The binder, a nanobody, covers a surface of helices and loops on an exonuclease from Pseudomonadota. Aromatic and small aliphatic side chains lie there among histidines and charged groups. All structures and binding outcomes described here are computed rather than measured.

Target sequence: MSSLAAATPTAPPPAPSSAPHPAPPTILDIEASGFGLGSYPIEIGFVTSEGQPWCSLVRPERDWQHWDPQAAQVHGITREQLLRHGRSSGDIAALLNDRLGGQTVYSDAWAHDYAWLARLFDVAGCSPHFKLDNLRALLTDAQAARWHEVKRSVALRLGLQRHRASADARLLQQTYLAVQPGQRAAA

Starting binder sequence: QVQLVETGGGLVQPGGSLRLSCTASGFTFSSYVMRWVRQAPGKGLEWLSGINDDGDVTTYADSVKGRFTISRDNAKNTLYLQMNSLQPDDTAVYFCAATWGSSRAALGGVDGIDYWGQGTQVTVSS

A model of the two together, with the target as the first chain:
């Protein structure tokens, strides 16, 4: 029916004969007030290619009133915490541009995270200096099929509390590394 | 080839119940967050409910909360929607939808859907 407008690679990825371990992707994760129209970001986190995490609550704008109790049961953040401890959209946008500028940053919820970032940057009055892309685009079909089981295994091994955006970002990055071929024990 | 096939639609009287099923093939069902979405005649898409890859986190739109129950059976590659207390404004085509991954963001809304079912008609009329 409608065209599949997904970003199709123009060239196949190279397949070197003794492939080195891939560089870890920079991962971004966003928690939101809920789903759909009117939702807004409440926590943003990332982990860099070098493994450096960052996370911040987002202070809601006065007219950001959407709140889904079901989402709150999952993320565990209250609006009072956002008002008390959140950084302004302007401060967050500036930090994101400073830390991530010039990079492609990956997310496993690209369409939603793109919309939430756009809302934050619109309020901040500036544009992102980085590109957000879909983590799925870095995976072969075989890796994507194994993703659920590998992610569960990594989560158990790391003992992560899956409540903070940077911890979720780290889990995704470690899962990416664990699904790659050629992962071997040190000699 | 990927397929999502909804069944269980039909004609029902107000106050009645239906159970929709969505059977998946051509992909690893347990690696996908699943949603139900409907489209009433002449209207846009309305998200109804979502369920994560493990089935232990569910979400509902306010319009259906308390009346509809989403569930999944990963061993049977099947998604379900139990619909109770149906009213005429529930008349719509009902779609299942799949999004790869396990992100909590994919539990709601109509964005970021990788695969759509063909839809099944539900008509609530006396």
């Amino acid at each position: 029916m409608s065209s599949l407008a997904a970003a199709t690679p123009t060239a196949p990825p190279p397949a070197p004969s003794s492939a080195p371990h891939p560089a870890p992707p920079t991962i971004l994760d966003i928690e939101a007030s809920g789903f759909g129209l009117g939702s807004y970001p409440i926590e943003i986190g990332f982990v860099t290619s070098e493994g450096q995490p960052w996370c911040s609550l987002v202070r809601p704008e006065r007219d950001w009133q959407h709140w889904d109790p079901q989402a709150a049961q999952v993320h565990g953040i209250t609006r009072e915490q956002l008002l008390r401890h959140g950084r302004s959209s302007g401060d967050i946008a500036a930090l994101l541009n400073d830390r991530l500028g010039g990079q492609t940053v990956y997310s496993d919820a690209w369409a939603h995270d793109y919309a939430w970032l756009a809302r934050l940057f619109d309020v901040a009055g500036c544009s992102p200096h980085f590109k957000l892309d879909n983590l799925r685009a870095l995976l072969t079909d075989a890796q994507a099929a194994r993703w659920h089981e590998v992610k569960r295994s990594v989560a158990l091994r790391l003992g992560l509390q899956r409540h903070r955006a940077s911890a979720d970002a780290r889990l995704l990055q470690q899962t990416y590394l664990a699904v790659q071929p050629g992962q071997r024990a040190a000699a | 080839q990927v397929q999502l096939v909804e069944t269980g639609g039909g004609l029902v009287q107000p106050g009645g119940s239906l159970r929709l099923s969505c059977t998946a093939s051509g992909f690893t069902f347990s690696s996908y967050v699943m949603r139900w979405v409907r489209q009433a005649p002449g209207k846009g898409l309305e998200w109804l409910s979502g369920i994560n890859d493990d089935g232990d986190v569910t979400t509902y739109a306010d319009s259906v909360k308390g009346r509809f129950t989403i569930s999944r059976d990963n061993a049977k590659n099947t998604l379900y929607l139990q619909m109770n207390s149906l009213q005429p404004d529930d008349t719509a085509v009902y779609f299942c939808a799949a999004t790869w991954g396990s992100s909590r963001a994919a539990l709601g809304g109509v964005d970021g859907i990788d695969y759509w079912g063909q839809g099944t008609q539900v008509t609530v009329s006396s």

Numbering is sequential along each chain and follows no antibody scheme. Each mutant is made from the working design, the best binder up to that point.

## Mutant 1: R104I

With R104I, predicted binding improves. In the binder's CDR3, Arg104 forms salt bridges with target Glu31 and Asp168 and rests against target Val74. Isoleucine gives up the salt bridges, keeps Val74 and adds target Phe35. A compact, uncharged side chain probably suits this spot because burying arginine costs more than its ion pairs repay. The edit enters the working design.

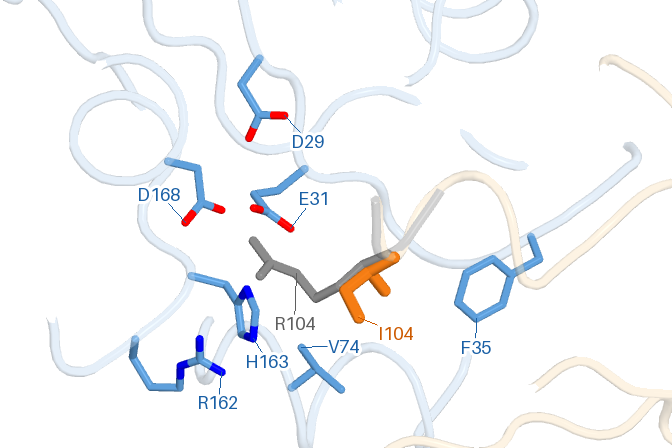
R104I near target Glu31, Phe35, Val74 and Asp168, with the old side chain gray, the new one orange and target residues blue. Throughout, dashed lines are the polar contacts of just the one model drawn; only those that persist from model to model count as bonds in the text.

## Mutant 2: R35N

As a variant of the working design, R35N is predicted to be a much weaker binder. Arg35 in CDR1 only grazes target His112, and asparagine makes no lasting contact. Binder Ala105 also loses its backbone hydrogen bond to His112 and its packing against target Trp116, which suggests that Arg35 helps hold CDR3 in place.

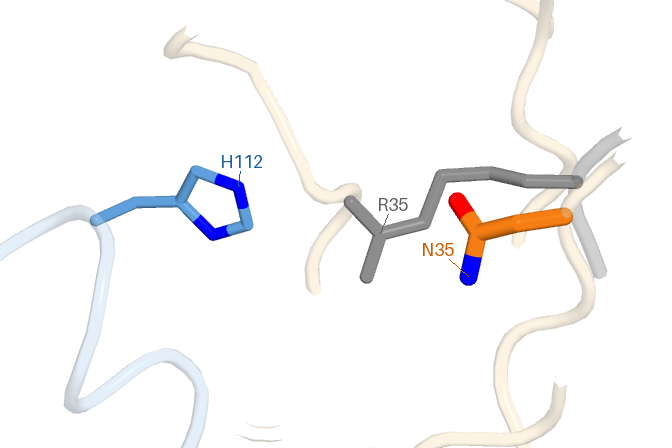
R35N with target His112.

## Mutant 3: R35I/T59L/L107I

The R35I/T59L/L107I change hurts modelled binding. Leu59 in CDR2 keeps threonine's contacts with target Phe35 and Gln70, but Ile35 has no stable partner, and Ile107 in CDR3 loses leucine's contact with Phe35. Target His112 also loses packing from binder Ala105 and a backbone hydrogen bond from binder Gly108. CDR3 appears disturbed, though no single edit can be blamed.

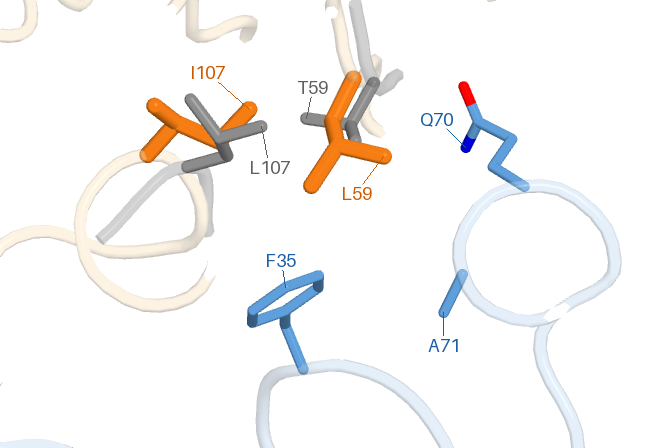
T59L and L107I with target Phe35, Gln70 and Ala71.

## Mutant 4: L107F

Should L107F be adopted, the target is expected to be held far more weakly. Binder Leu107 lies against target Phe35, whereas phenylalanine merely brushes target His112. The larger, rigid ring may not fit where leucine does. New contacts from binder Thr28 to target Ala145, and from binder Ser30 and Ser31 to target His148, do not compensate.

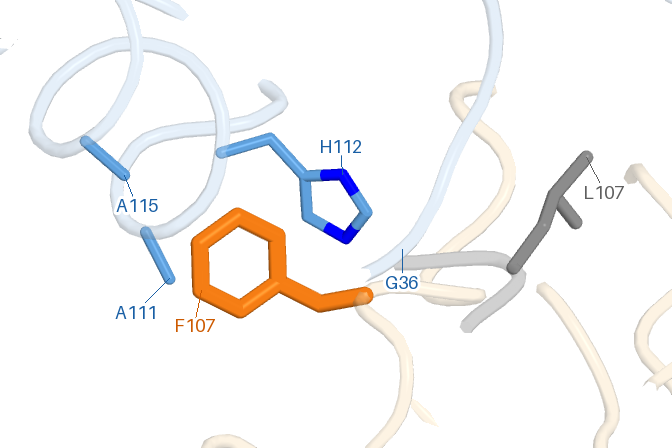
L107F, with the old binder laid onto the new pose, near target Gly36, Ala111 and His112.

## Mutant 5: I104T

Computed binding after I104T is on par with that of the working design. Threonine keeps the contact with target Val74 and loses that with target Phe35. Reaching Phe35 from here therefore seems dispensable, and a small, branched, neutral side chain appears sufficient. The working design retains Ile104.

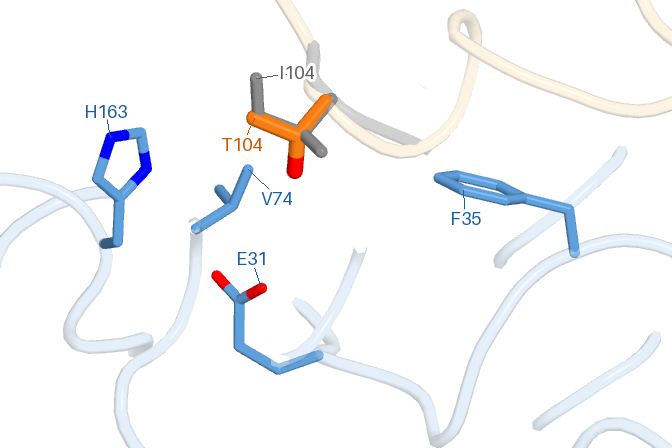
I104T with target Glu31, Phe35, Val74 and His163.

## Mutant 6: S31N/W100L/A106S

Built from the working design, S31N/W100L/A106S is predicted to be by far the weaker binder. In CDR3, Trp100 nestles among target Arg136, Leu139, Ala144 and Trp147 and hydrogen-bonds to the Ala144 backbone. The mutant docks differently, with Leu100 against target Arg152 and its backbone bonded to target Lys151. Binder Asn31 loses serine's hydrogen bond to the target Ala145 backbone, and binder Ser106 loses alanine's faint contact with target His112. Removal of the indole is a plausible cause, but this mutant does not isolate it.

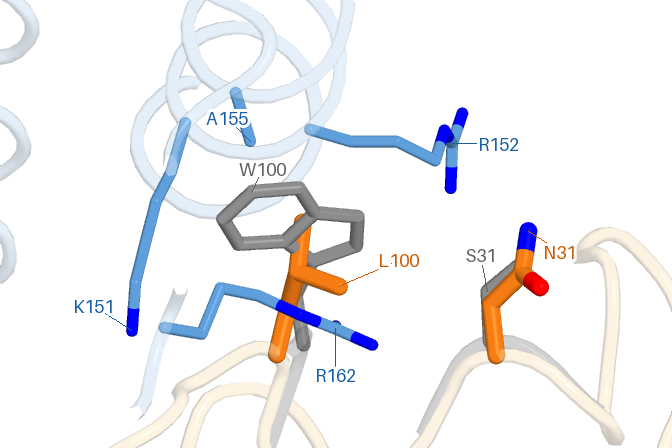
W100L and S31N, with the old binder laid onto the new pose, near target Lys151 and Arg152.

## Mutant 7: T59E

With T59E, predicted binding suffers. Glutamate preserves threonine's packing against target Phe35 and Gln70 but brings a negative charge close to target Asp68. Repulsion between the carboxylates is the likely penalty.

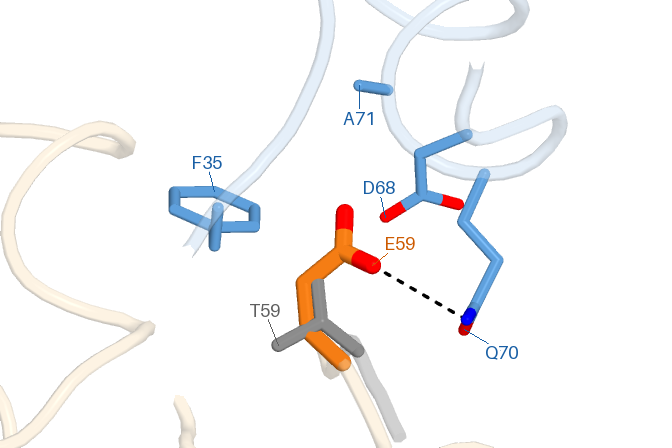
T59E with target Phe35, Asp68 and Gln70.

## Mutant 8: S31M

The S31M variant is a much weaker binder in the computed comparison. Ser31 in CDR1 hydrogen-bonds to the backbone of target Ala145. Methionine replaces that bond with packing against Ala145 and target His148, while binder Thr28 loses its contact with Ala145. The site seems to prefer a small hydroxyl group to added nonpolar bulk.

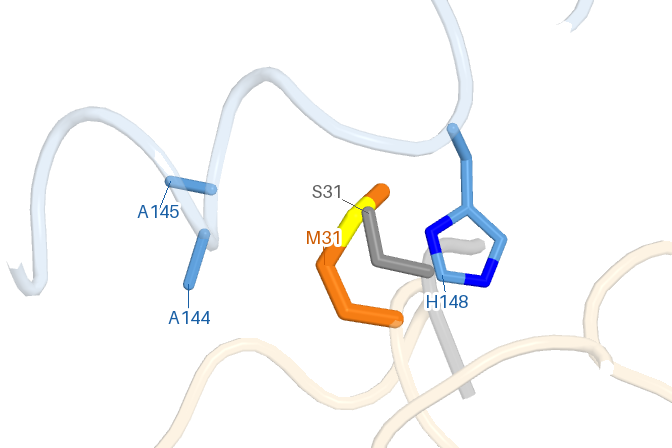
S31M with target Ala144, Ala145 and His148.

## Mutant 9: D54K

The D54K change severely hurts predicted binding. Asp54 in CDR2 hydrogen-bonds to target His148, whereas lysine only leans on it, and binder Thr28 again parts from target Ala145. The charge reversal is probably also unfavorable near target Arg152, which forms a salt bridge with Asp54 in the starting complex.

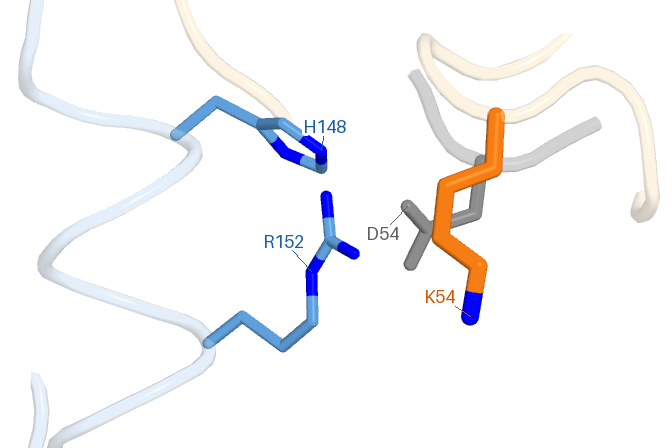
D54K with target His148 and Arg152.

## Mutant 10: S31I/D53E/S102R

Should S31I/D53E/S102R be adopted, the target is expected to be held much more weakly. Binder Ser31, Asp53 (CDR2) and Ser102 (CDR3) hydrogen-bond to target Ala145, His148 and Lys151, respectively. The mutant cannot be placed reliably, so its contacts are unknown. Every replacement is larger, and together they may crowd this helix.

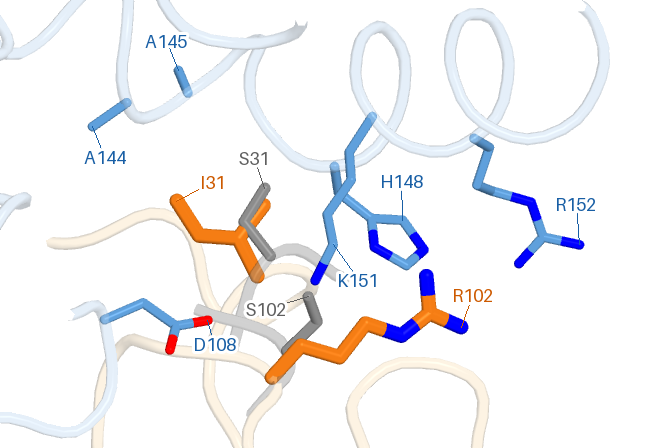
S102R and S31I with target Asp108, Ala145, His148 and Lys151.

## Mutant 11: W100L

Modelled binding after W100L is far worse than that of the working design. This edit alone leaves the binder without a dependable docking position. Leucine presumably cannot fill the space among target Arg136, Leu139, Ala144 and Trp147, and it lacks the indole NH that can bond to the Ala144 backbone.

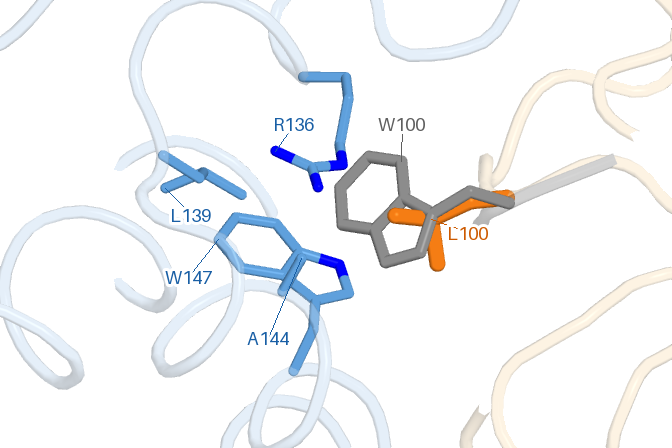
W100L, laid onto the earlier design's pose, with target Arg136, Leu139, Ala144 and Trp147.

## Mutant 12: D53L/S103R/I104M

Derived from the working design, D53L/S103R/I104M is predicted to be much the weaker binder. Ser103 in CDR3 only skims target Asp108 and Ala109. Arginine packs against them, forms salt bridges with target Asp29, Asp108 and Asp113, and bonds to the target Ile30 backbone. Meanwhile, binder Leu53 loses aspartate's hydrogen bond to target His148, binder Met104 keeps target Val74 but not Phe35, and the backbone of framework Tyr60 no longer bonds to target Gln70. These losses, or the cost of burying arginine, may outweigh the new ion pairs.

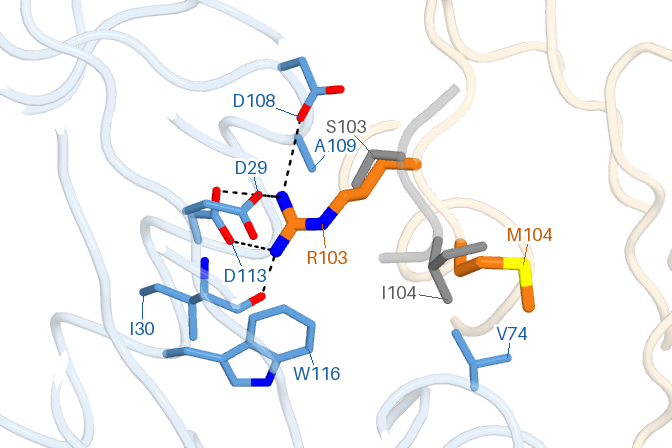
S103R and I104M with target Asp29, Val74, Asp108 and Asp113.

## Mutant 13: S30Q/V57I/D111Q

With S30Q/V57I/D111Q, predicted binding improves. In CDR1, Gln30 packs against target His148, replacing serine's backbone hydrogen bond. Ile57 in CDR2 turns a marginal contact with target Val74 into packing, and Gln111 in CDR3 does the same with target Ala111 and His112. Slightly larger neutral side chains appear to close gaps, although their separate contributions are unresolved. All three edits join R104I in the working design.

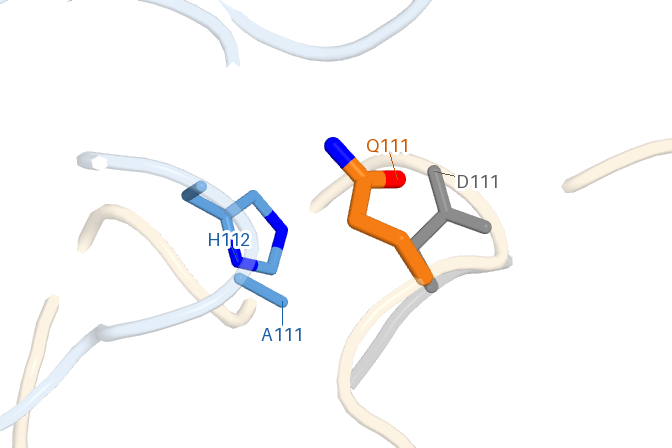
D111Q with target Ala111 and His112.

## Mutant 14: S102K

As a variant of the updated working design, S102K is predicted to be a far weaker binder. Binder Ser102 hydrogen-bonds to target Lys151, while lysine instead lies against target Asp108 and Ala109 without forming a salt bridge. The lost bond, and perhaps the positive charge near Lys151, seem to outweigh this packing and an added contact between binder Thr59 and target Gln70.

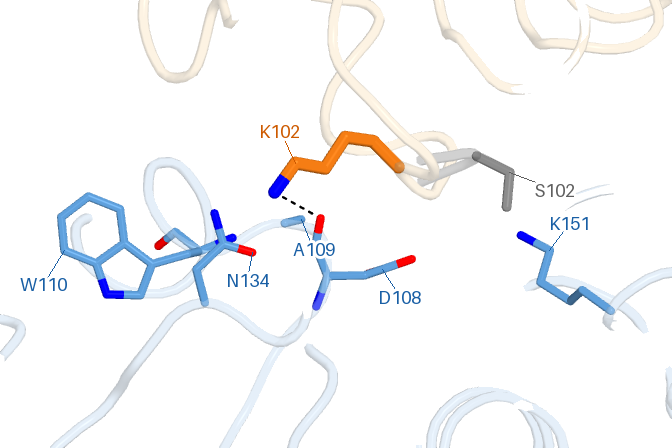
S102K with target Asp108, Ala109 and Lys151.

## Mutant 15: S31P/I104Y/G108E

The S31P/I104Y/G108E change greatly hurts computed binding. Beforehand, binder Ser31 bonds to target Ala145, Ile104 contacts target Val74, and the Gly108 backbone in CDR3 bonds to target His112. No trustworthy complex emerges for the mutant, so contacts cannot identify the cause. The lost hydroxyl, the bulky tyrosine and the replacement of a flexible glycine are all candidates.

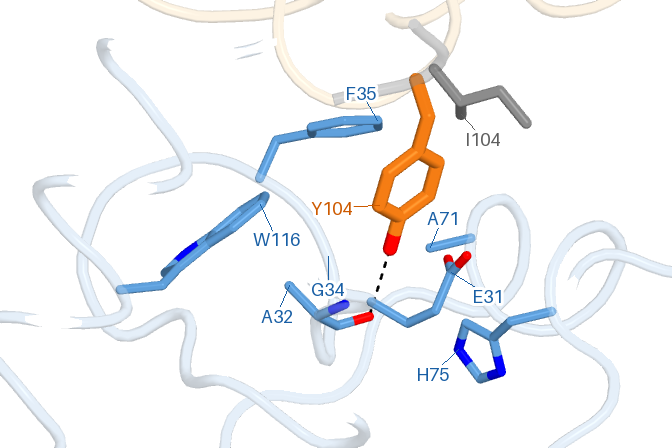
I104Y with target Glu31, Phe35, His75 and Trp116.

## Mutant 16: D53M/S102N/G109P

Should D53M/S102N/G109P be adopted, a much weaker hold on the target is expected. Binder Met53 touches target His148 without aspartate's hydrogen bond, and binder Asn102 loses the bond to target Lys151, only grazing target Asp108. Pro109 in CDR3 gains packing against target Phe35 and Gly36, as binder Thr59 does against target Gln70, but binder Gly108 loses its backbone bond to target His112. The added packing apparently cannot replace the hydrogen bonds.

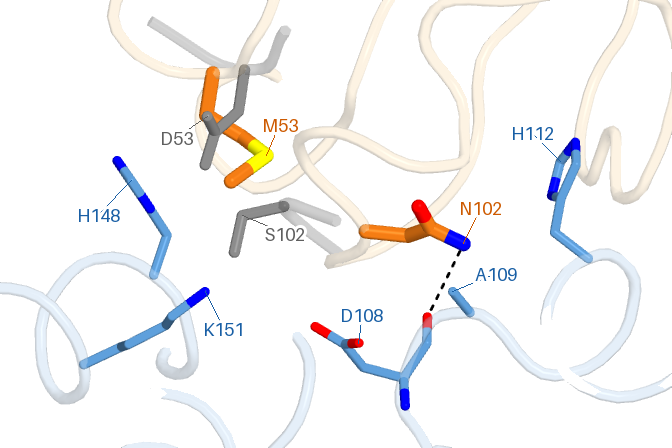
S102N and D53M with target Asp108, His112, His148 and Lys151.

## Mutant 17: I57W/W100T/I104L

Predicted binding after I57W/W100T/I104L is far worse than that of the working design. Binder Ile57 and Ile104 normally meet target Val74, and Trp100 sits beside target Leu139 and Trp147. The mutant's position on the target is uncertain. Given the result for W100L, losing tryptophan could suffice, and the other edits cannot be judged separately.

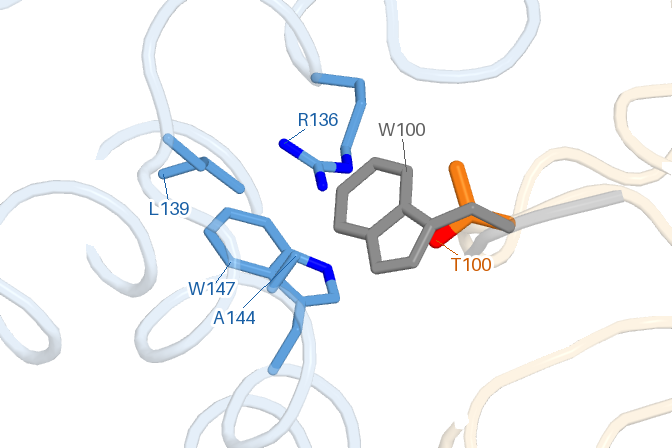
W100T, laid onto the earlier design's pose, with target Arg136, Leu139, Ala144 and Trp147.

## The resulting design and its interface

The best design overall is mutant 13, which carries S30Q/V57I/R104I/D111Q. Its interface is modelled with confidence, and it is predicted to bind better than the starting nanobody.

Final binder sequence: QVQLVETGGGLVQPGGSLRLSCTASGFTFQSYVMRWVRQAPGKGLEWLSGINDDGDITTYADSVKGRFTISRDNAKNTLYLQMNSLQPDDTAVYFCAATWGSSIAALGGVQGIDYWGQGTQVTVSS

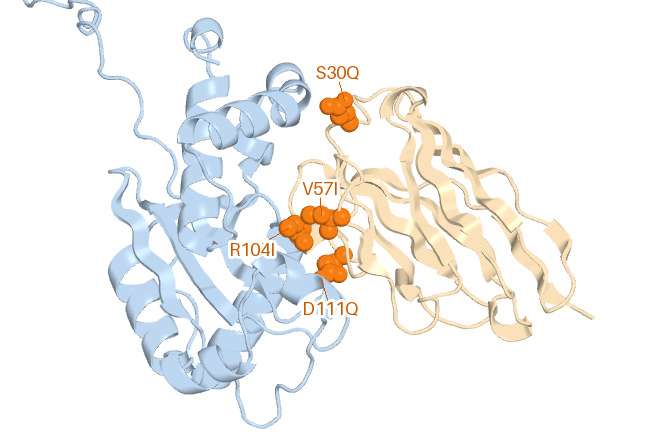
The whole final complex, with the target pale blue, the binder pale orange and side chains that differ from the start as orange spheres.

The predictions favor tryptophan at binder position 100, set among target Arg136, Leu139, Ala144 and Trp147. Along the adjoining helix they favor short polar binder residues: Ser31 for the target Ala145 backbone, Asp53 and Asp54 for target His148, with Asp54 also pairing with target Arg152, and Ser102 for target Lys151. They also favor a CDR3 that presents Leu107 to target Phe35 and the Ala105 and Gly108 backbones to target His112, probably supported by binder Arg35.

At binder position 104, beside target Val74, a compact neutral residue is preferred to arginine, with isoleucine and threonine about equal. Binder Gln30, Ile57 and Gln111 are favored as a group. The predictions argue against a negative charge at binder position 59, lysine at 54 or 102, phenylalanine at 107, and trading the side-chain hydrogen bonds along the helix for bulk.